# Designing a minibinder against a flatworm NHL repeat protein

A tryptophan, its broad indole ring offering both a surface to lean on and a hydrogen-bond donor, marks this site on an NHL repeat protein from Platyhelminthes. Our binder has 66 residues. All structures and binding effects described here come from calculation, with no laboratory measurement.

Target sequence: MRPMDVAETINGNYLISDYELHCVTVFSPTGVYISRFGQRYLAGPKGLIADSRGRILVVDQKSCMVCIFKPTGKFINRFGARGVADNQFTNPISVAVNSQDEIYVSDYAQHSIKVFDFNGLYLFKFGVPGMDPGMLHAPTGLAFDRADNLYISDWGNNRVQVSFVSQWLFTICHVECADLNFL

Starting binder: MREEDFELFKELLKDPRFSLEGIGGLEVPPSVEGESEEQQEERLRKVFDRFSDPIIKAIEEFLAAN

Predicted complex (target, then binder):
Amino acid sequence: MRPMDVAETINGNYLISDYELHCVTVFSPTGVYISRFGQRYLAGPKGLIADSRGRILVVDQKSCMVCIFKPTGKFINRFGARGVADNQFTNPISVAVNSQDEIYVSDYAQHSIKVFDFNGLYLFKFGVPGMDPGMLHAPTGLAFDRADNLYISDWGNNRVQVSFVSQWLFTICHVECADLNFL
Amino acid sequence: MREEDFELFKELLKDPRFSLEGIGGLEVPPSVEGESEEQQEERLRKVFDRFSDPIIKAIEEFLAAN
Repeated sequence: MRPMDVAETINGNYLISDYELHCVTVFSPTGVYISRFGQRYLAGPKGLIADSRGRILVVDQKSCMVCIFKPTGKFINRFGARGVADNQFTNPISVAVNSQDEIYVSDYAQHSIKVFDFNGLYLFKFGVPGMDPGMLHAPTGLAFDRADNLYISDWGNNRVQVSFVSQWLFTICHVECADLNFL
Repeated sequence: MREEDFELFKELLKDPRFSLEGIGGLEVPPSVEGESEEQQEERLRKVFDRFSDPIIKAIEEFLAAN
């Protein structure tokens, strides 16, 4: 058992990606084991999230894909491939979903964030290697707040960047990123 | 939404001198591997609708400079 990420469902259950078991494990709000799923589709699960419709999105680092499951754990679809094309991944780590159902995926090796629609259709990307605001180095964690501001763990630069949706600007939050790498 | 601005957006994306990097480092390819024409239209329209004001400003600045 090698847990890599945790997410909460609408019903208050916890989803844990497990790299060694090649699955997502489901726990109750009180931490009681419920079920496992995704073993037939996942090779190296990393980041995961439950979206507003209860779909479970899992970044598969080994296959360089994002797998999408129903709330029940049944497979729906997957998107991505290993490579350097715009709709491909080299080292995908984390996934987040905004209120517009856009899927954001960090690529540690490409130093960028790639964005897909609800169905996994590629839309655009942002981020280039560098240290200036808006530039990234080995990004990892992603999260949206309730106002759709994006928080990026800019791991290689030891910082957190925030993209404010109303301003479409990156602002560097002064946070000790070494601690973020162990959260 | 002005359809004329969207059609111009699609044409300018093919021009290597046109850049959206001033919009938070935004990169929008004119085409994506394996994409159908219908998927391309849907993608570009969603991007244009999401960033319409700054894209229109970028277009106006590009045309004034070229």

The tryptophan is the target's W168, and near it lies the target strand segment L123 to F126. The binder approaches with a long loop and its second helix. Each step alters the working design, the best so far, and is compared with it.

## Helix 2 and the target's L121 to F124

The first step is R43E, replacing a helix 2 arginine that lies against the target's Y122 and L123. Predicted affinity decreases sharply, and the variant cannot be placed reliably on the target. A shorter, acidic side chain probably covers these residues poorly and may be unwelcome near the target's D117.

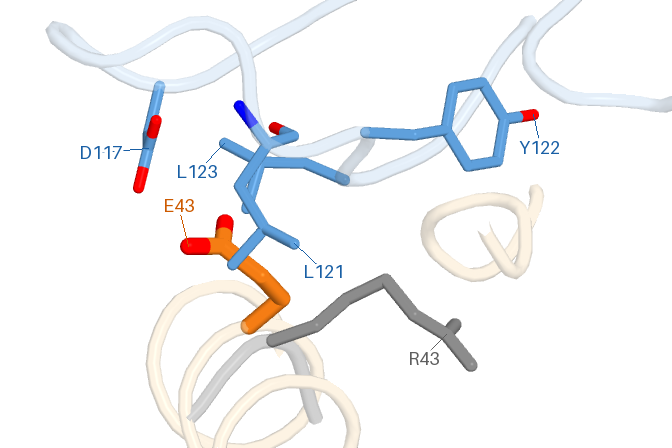
R43E, overlaid on the earlier design's pose near D117, L121, Y122 and L123, with the old side chain gray, the new one orange and target residues blue. These views use one predicted model apiece and draw its polar contacts as dashes; a bond that most other predictions lack is treated as absent in the text.

Next, R43Y puts an aromatic ring in place of the same arginine beside Y122 and L123. This is predicted to destabilize the complex greatly, again leaving no trustworthy pose. Since both an acid and a neutral ring fare badly, arginine's flexible reach, positive charge or both seem to matter.

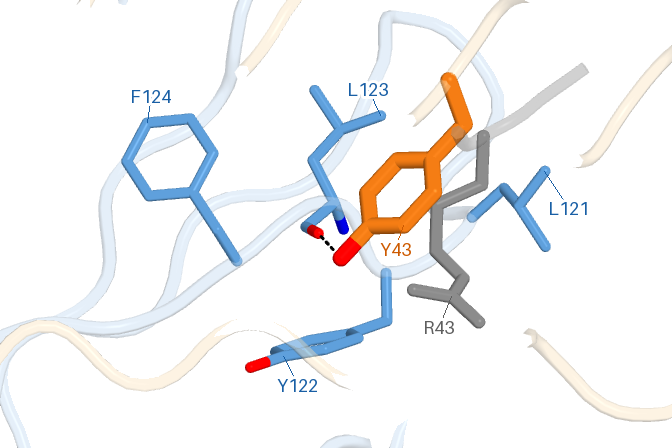
R43Y with the target's L121, Y122, L123 and F124.

L26A and K46R then come together. The loop's L26 rests on the target's F124, while the helix's K46 touches L123 and forms a salt bridge with D117. Predicted affinity decreases. The binding geometry becomes uncertain, and this step cannot divide the blame between the substitutions.

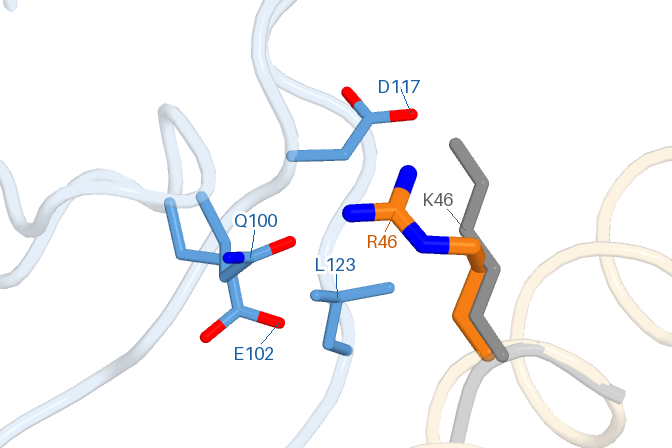
K46R with the target's Q100, E102, D117 and L123.

Q39E and A58R both alter helix 2, where Q39 touches the target's L121 and A58 has no consistent partner. Predicted affinity is essentially unchanged. E39 still meets L121, probably through the methylenes it shares with glutamine, and R58 finds no lasting contact. The starting sequence remains the working design.

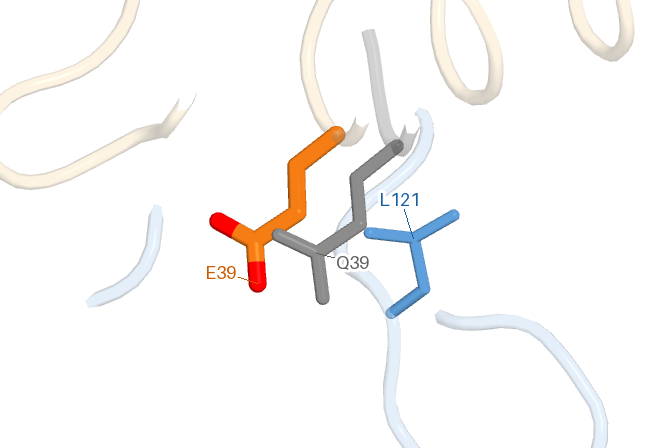
Q39E beside the target's L121.

## The binder's loop, from the strand edge to D86

E27Q changes a binder glutamate that lies along the target's K125, pairing with it backbone to backbone and through a salt bridge. The substitution is predicted to stabilize the complex substantially and enters the working design. Q27 gives up the salt bridge, keeps the other K125 contacts and adds a hydrogen bond to the backbone of the target's G127. Its amide can donate to a backbone carbonyl, as a carboxylate cannot, and that is plausibly worth more than an exposed ion pair.

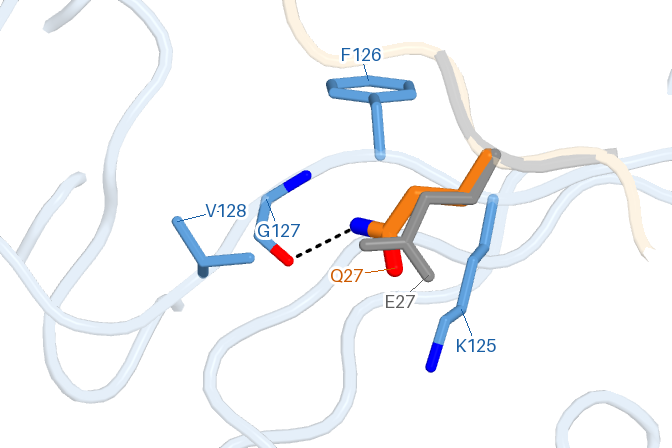
E27Q with the target's K125, F126, G127 and V128.

Next door, L26F enlarges the leucine resting on the target's F124. Predicted affinity decreases. The ring reaches F170 as well as F124, but the binder loses hydrogen bonds from I23 to W168, Q27 to G127 and R50 to Y104. The extra bulk seems to nudge the binder out of position, and L26 stays.

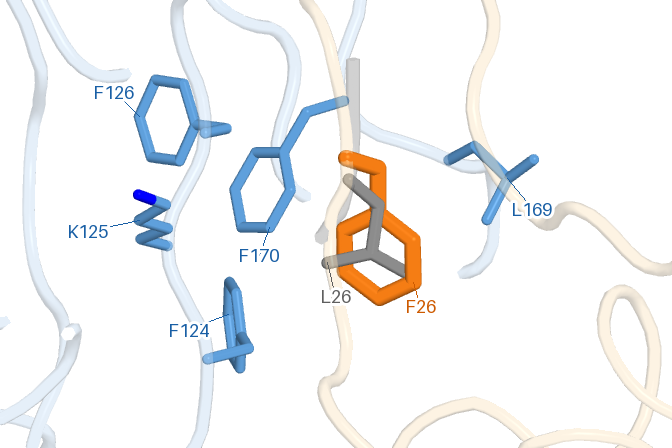
L26F with the target's F124, K125, F126, L169 and F170.

The following step combines P29S and S36T. P29 sits against the target's D86 and Y122, whereas S36 makes no regular contact. Predicted affinity increases markedly, and both are carried forward. S29 trades proline's packing for a hydrogen bond to D86, while T36 remains without a steady partner. Giving the aspartate a donor is an attractive explanation, though an effect of T36 on the loop cannot be excluded.

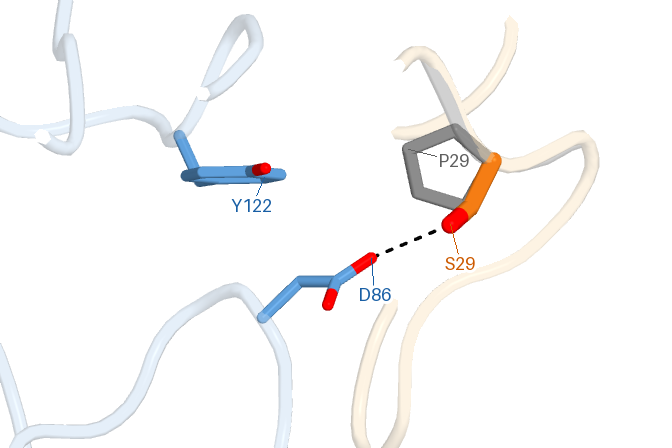
P29S with the target's D86 and Y122.

In this new background, Q27E restores glutamate where glutamine contacts the target's K125 and G127. The complex is predicted to be strongly destabilized, so Q27 is kept. The K125 salt bridge returns and the G127 hydrogen bond disappears, reinforcing the inference that the neutral donor suits this spot better.

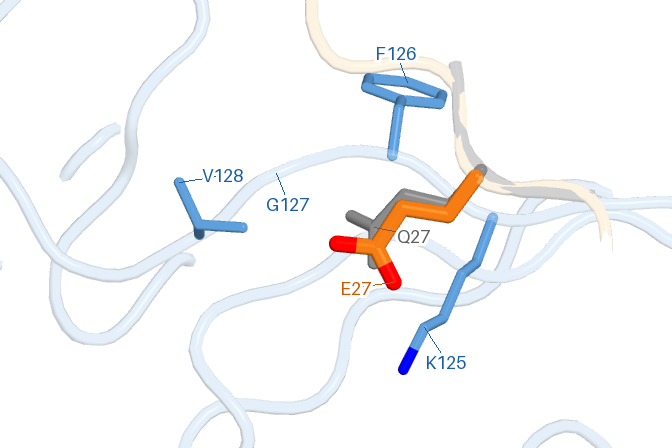
Q27E with the target's K125, F126, G127 and V128.

## The loop beside the target's N87

E33S shortens a binder residue whose backbone hydrogen-bonds to the target's N87. Predicted affinity holds about level, and the working design stands. Serine makes the same bond, as one would expect of a main-chain interaction.

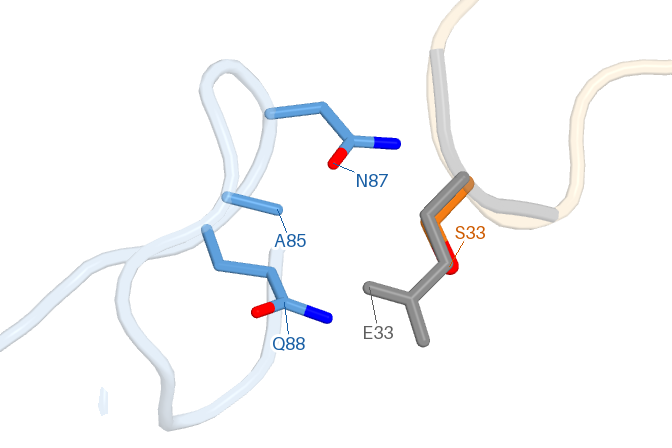
E33S with the target's A85, N87 and Q88.

V32T and E33K alter the valine nestled against the target's N87 and Y122, along with the glutamate whose backbone meets N87. The pair is predicted to leave stability much as it is, and neither is adopted. T32 preserves the packing and adds a hydrogen bond to N87, and K33 retains the backbone bond. The added bond may simply replace one to water.

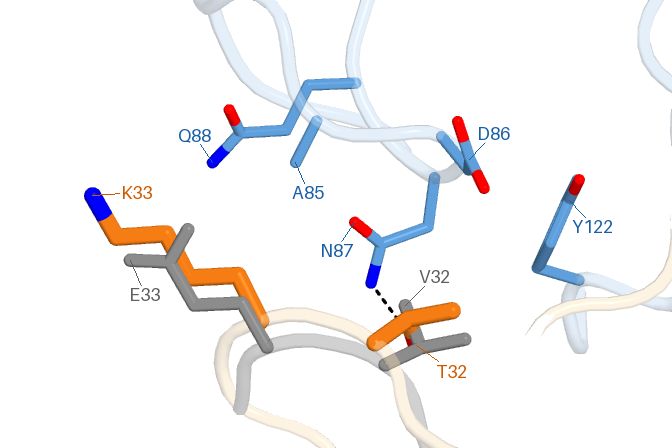
V32T and E33K with the target's A85, D86, N87, Q88 and Y122.

## Around the target's F124 and W168

L26A now appears alone, trimming the leucine that covers the target's F124. Predicted affinity decreases. Alanine still touches F124, but the binder's V47 no longer does, suggesting that leucine helps seat loop and helix together around that ring. With phenylalanine also disfavored, the position seems to need leucine's size and shape.

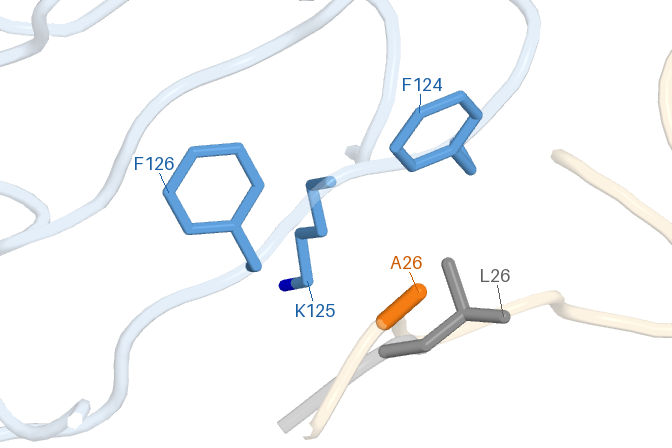
L26A with the target's F124, K125 and F126.

G24M and V28I change loop residues at the fringe of the interface: G24 grazes the target's F126, W168 and F170, and V28 just brushes F124. Together they are predicted to destabilize the complex severely. M24 settles against W168 and I28 remains marginal, so the contacts do not explain the loss. The loop may need glycine's backbone freedom, although V28I could contribute.

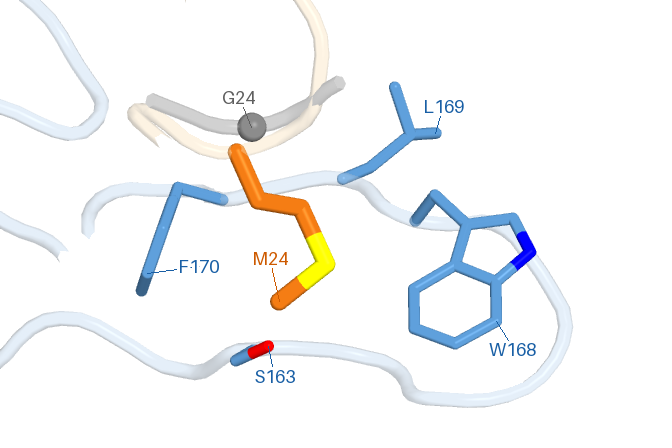
G24M with the target's S163, W168, L169 and F170.

G24N replaces that same lightly touching glycine, accompanied by E42K, at a helix glutamate that contacts the target's L121 and sits close to the like-charged D117. Predicted affinity decreases steeply. N24 meets W168, L169 and F170, and K42 keeps L121 without gaining a salt bridge. Both variants lacking G24 fare badly despite added contact, which hints at loop strain, but neither isolates the glycine.

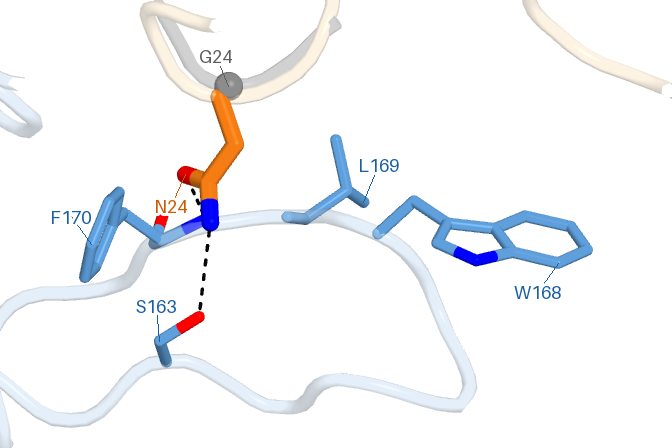
G24N with the target's S163, W168, L169 and F170.

## The target's D117 and N87

E42V removes the binder's negative charge beside the target's D117, at the position touching L121. There is no appreciable change in predicted affinity, and E42 remains. Valine maintains the L121 contact, so the apparent repulsion probably costs little.

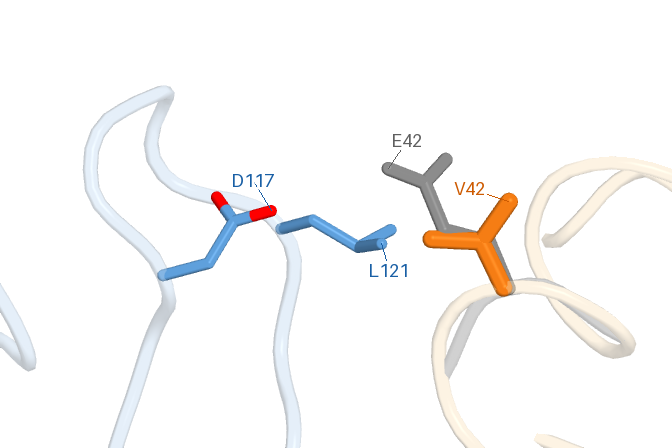
E42V with the target's D117 and L121.

Back in the loop, V32A shrinks the valine against the target's N87 and Y122, while E33Q neutralizes the residue bonded to N87 through its backbone. Predicted stability stays about the same, and the pair is set aside. A32 touches N87 but loses Y122, and Q33 keeps the backbone bond. This corner appears tolerant of side-chain changes.

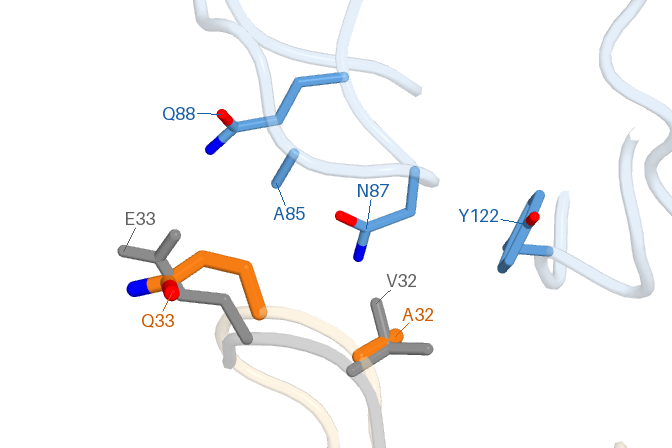
E33Q and V32A with the target's A85, N87, Q88 and Y122.

K46F exchanges the lysine that bridges to the target's D117 and lies on L123 for an aromatic ring. It is predicted to destabilize the complex. F46 contacts E102 and L123, but the salt bridge is gone, and the binder's E42 and V47 lose touch with L121 and L123, respectively. A rigid, uncharged ring likely fits poorly between the target's acidic residues.

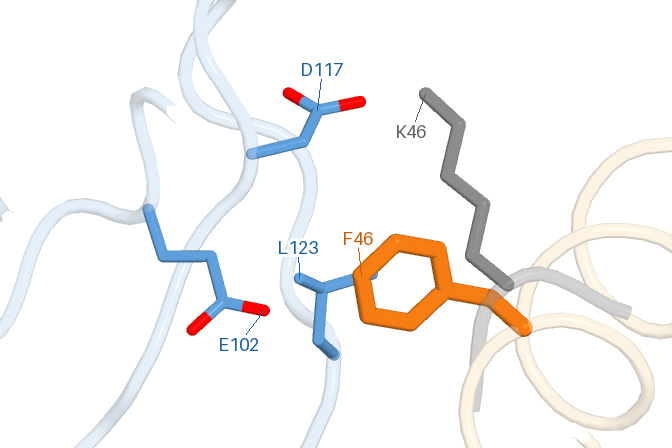
K46F with the target's E102, D117 and L123.

## What this surface asks of a binder

The best design overall carries E27Q, P29S and S36T. Its predicted affinity is far above that of the start, and its interface is modelled with confidence.

Final binder: MREEDFELFKELLKDPRFSLEGIGGLQVSPSVEGETEEQQEERLRKVFDRFSDPIIKAIEEFLAAN

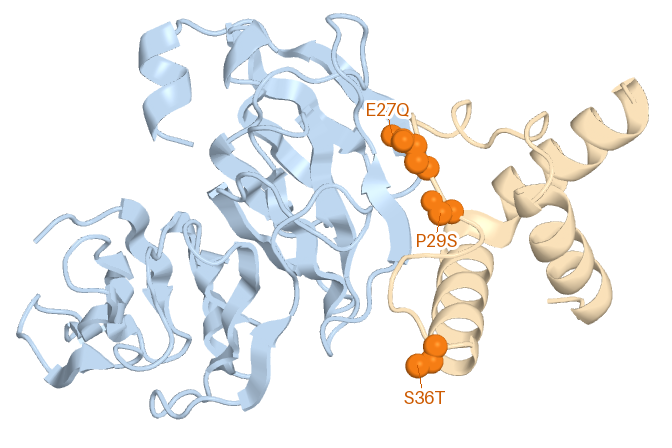
The whole final complex, with the target pale blue, the binder pale orange and side chains that differ from the start as orange spheres.

In the binder's loop, the predictions favor leucine at 26 against the target's F124 and glutamine at 27, pairing with K125 and hydrogen-bonding to G127. They also favor serine at 29, next to D86, though only in company with T36. On helix 2, they favor arginine at 43 over Y122 and L123, and lysine at 46 reaching D117. The binder's V47 and F51 complete the hydrophobic contact around F124, with F51 extending to W168, while R50 engages E102 and Y104; these three are untested.

Binder positions 32, 33, 39, 42 and 58 appear to tolerate the substitutions in the neutral steps. The predictions argue against glutamate at 27, glutamate or tyrosine at 43, phenylalanine at 46, and alanine or phenylalanine at 26. On less direct evidence, they also favor leaving G24 alone, even though larger side chains there reach more of the surface around W168.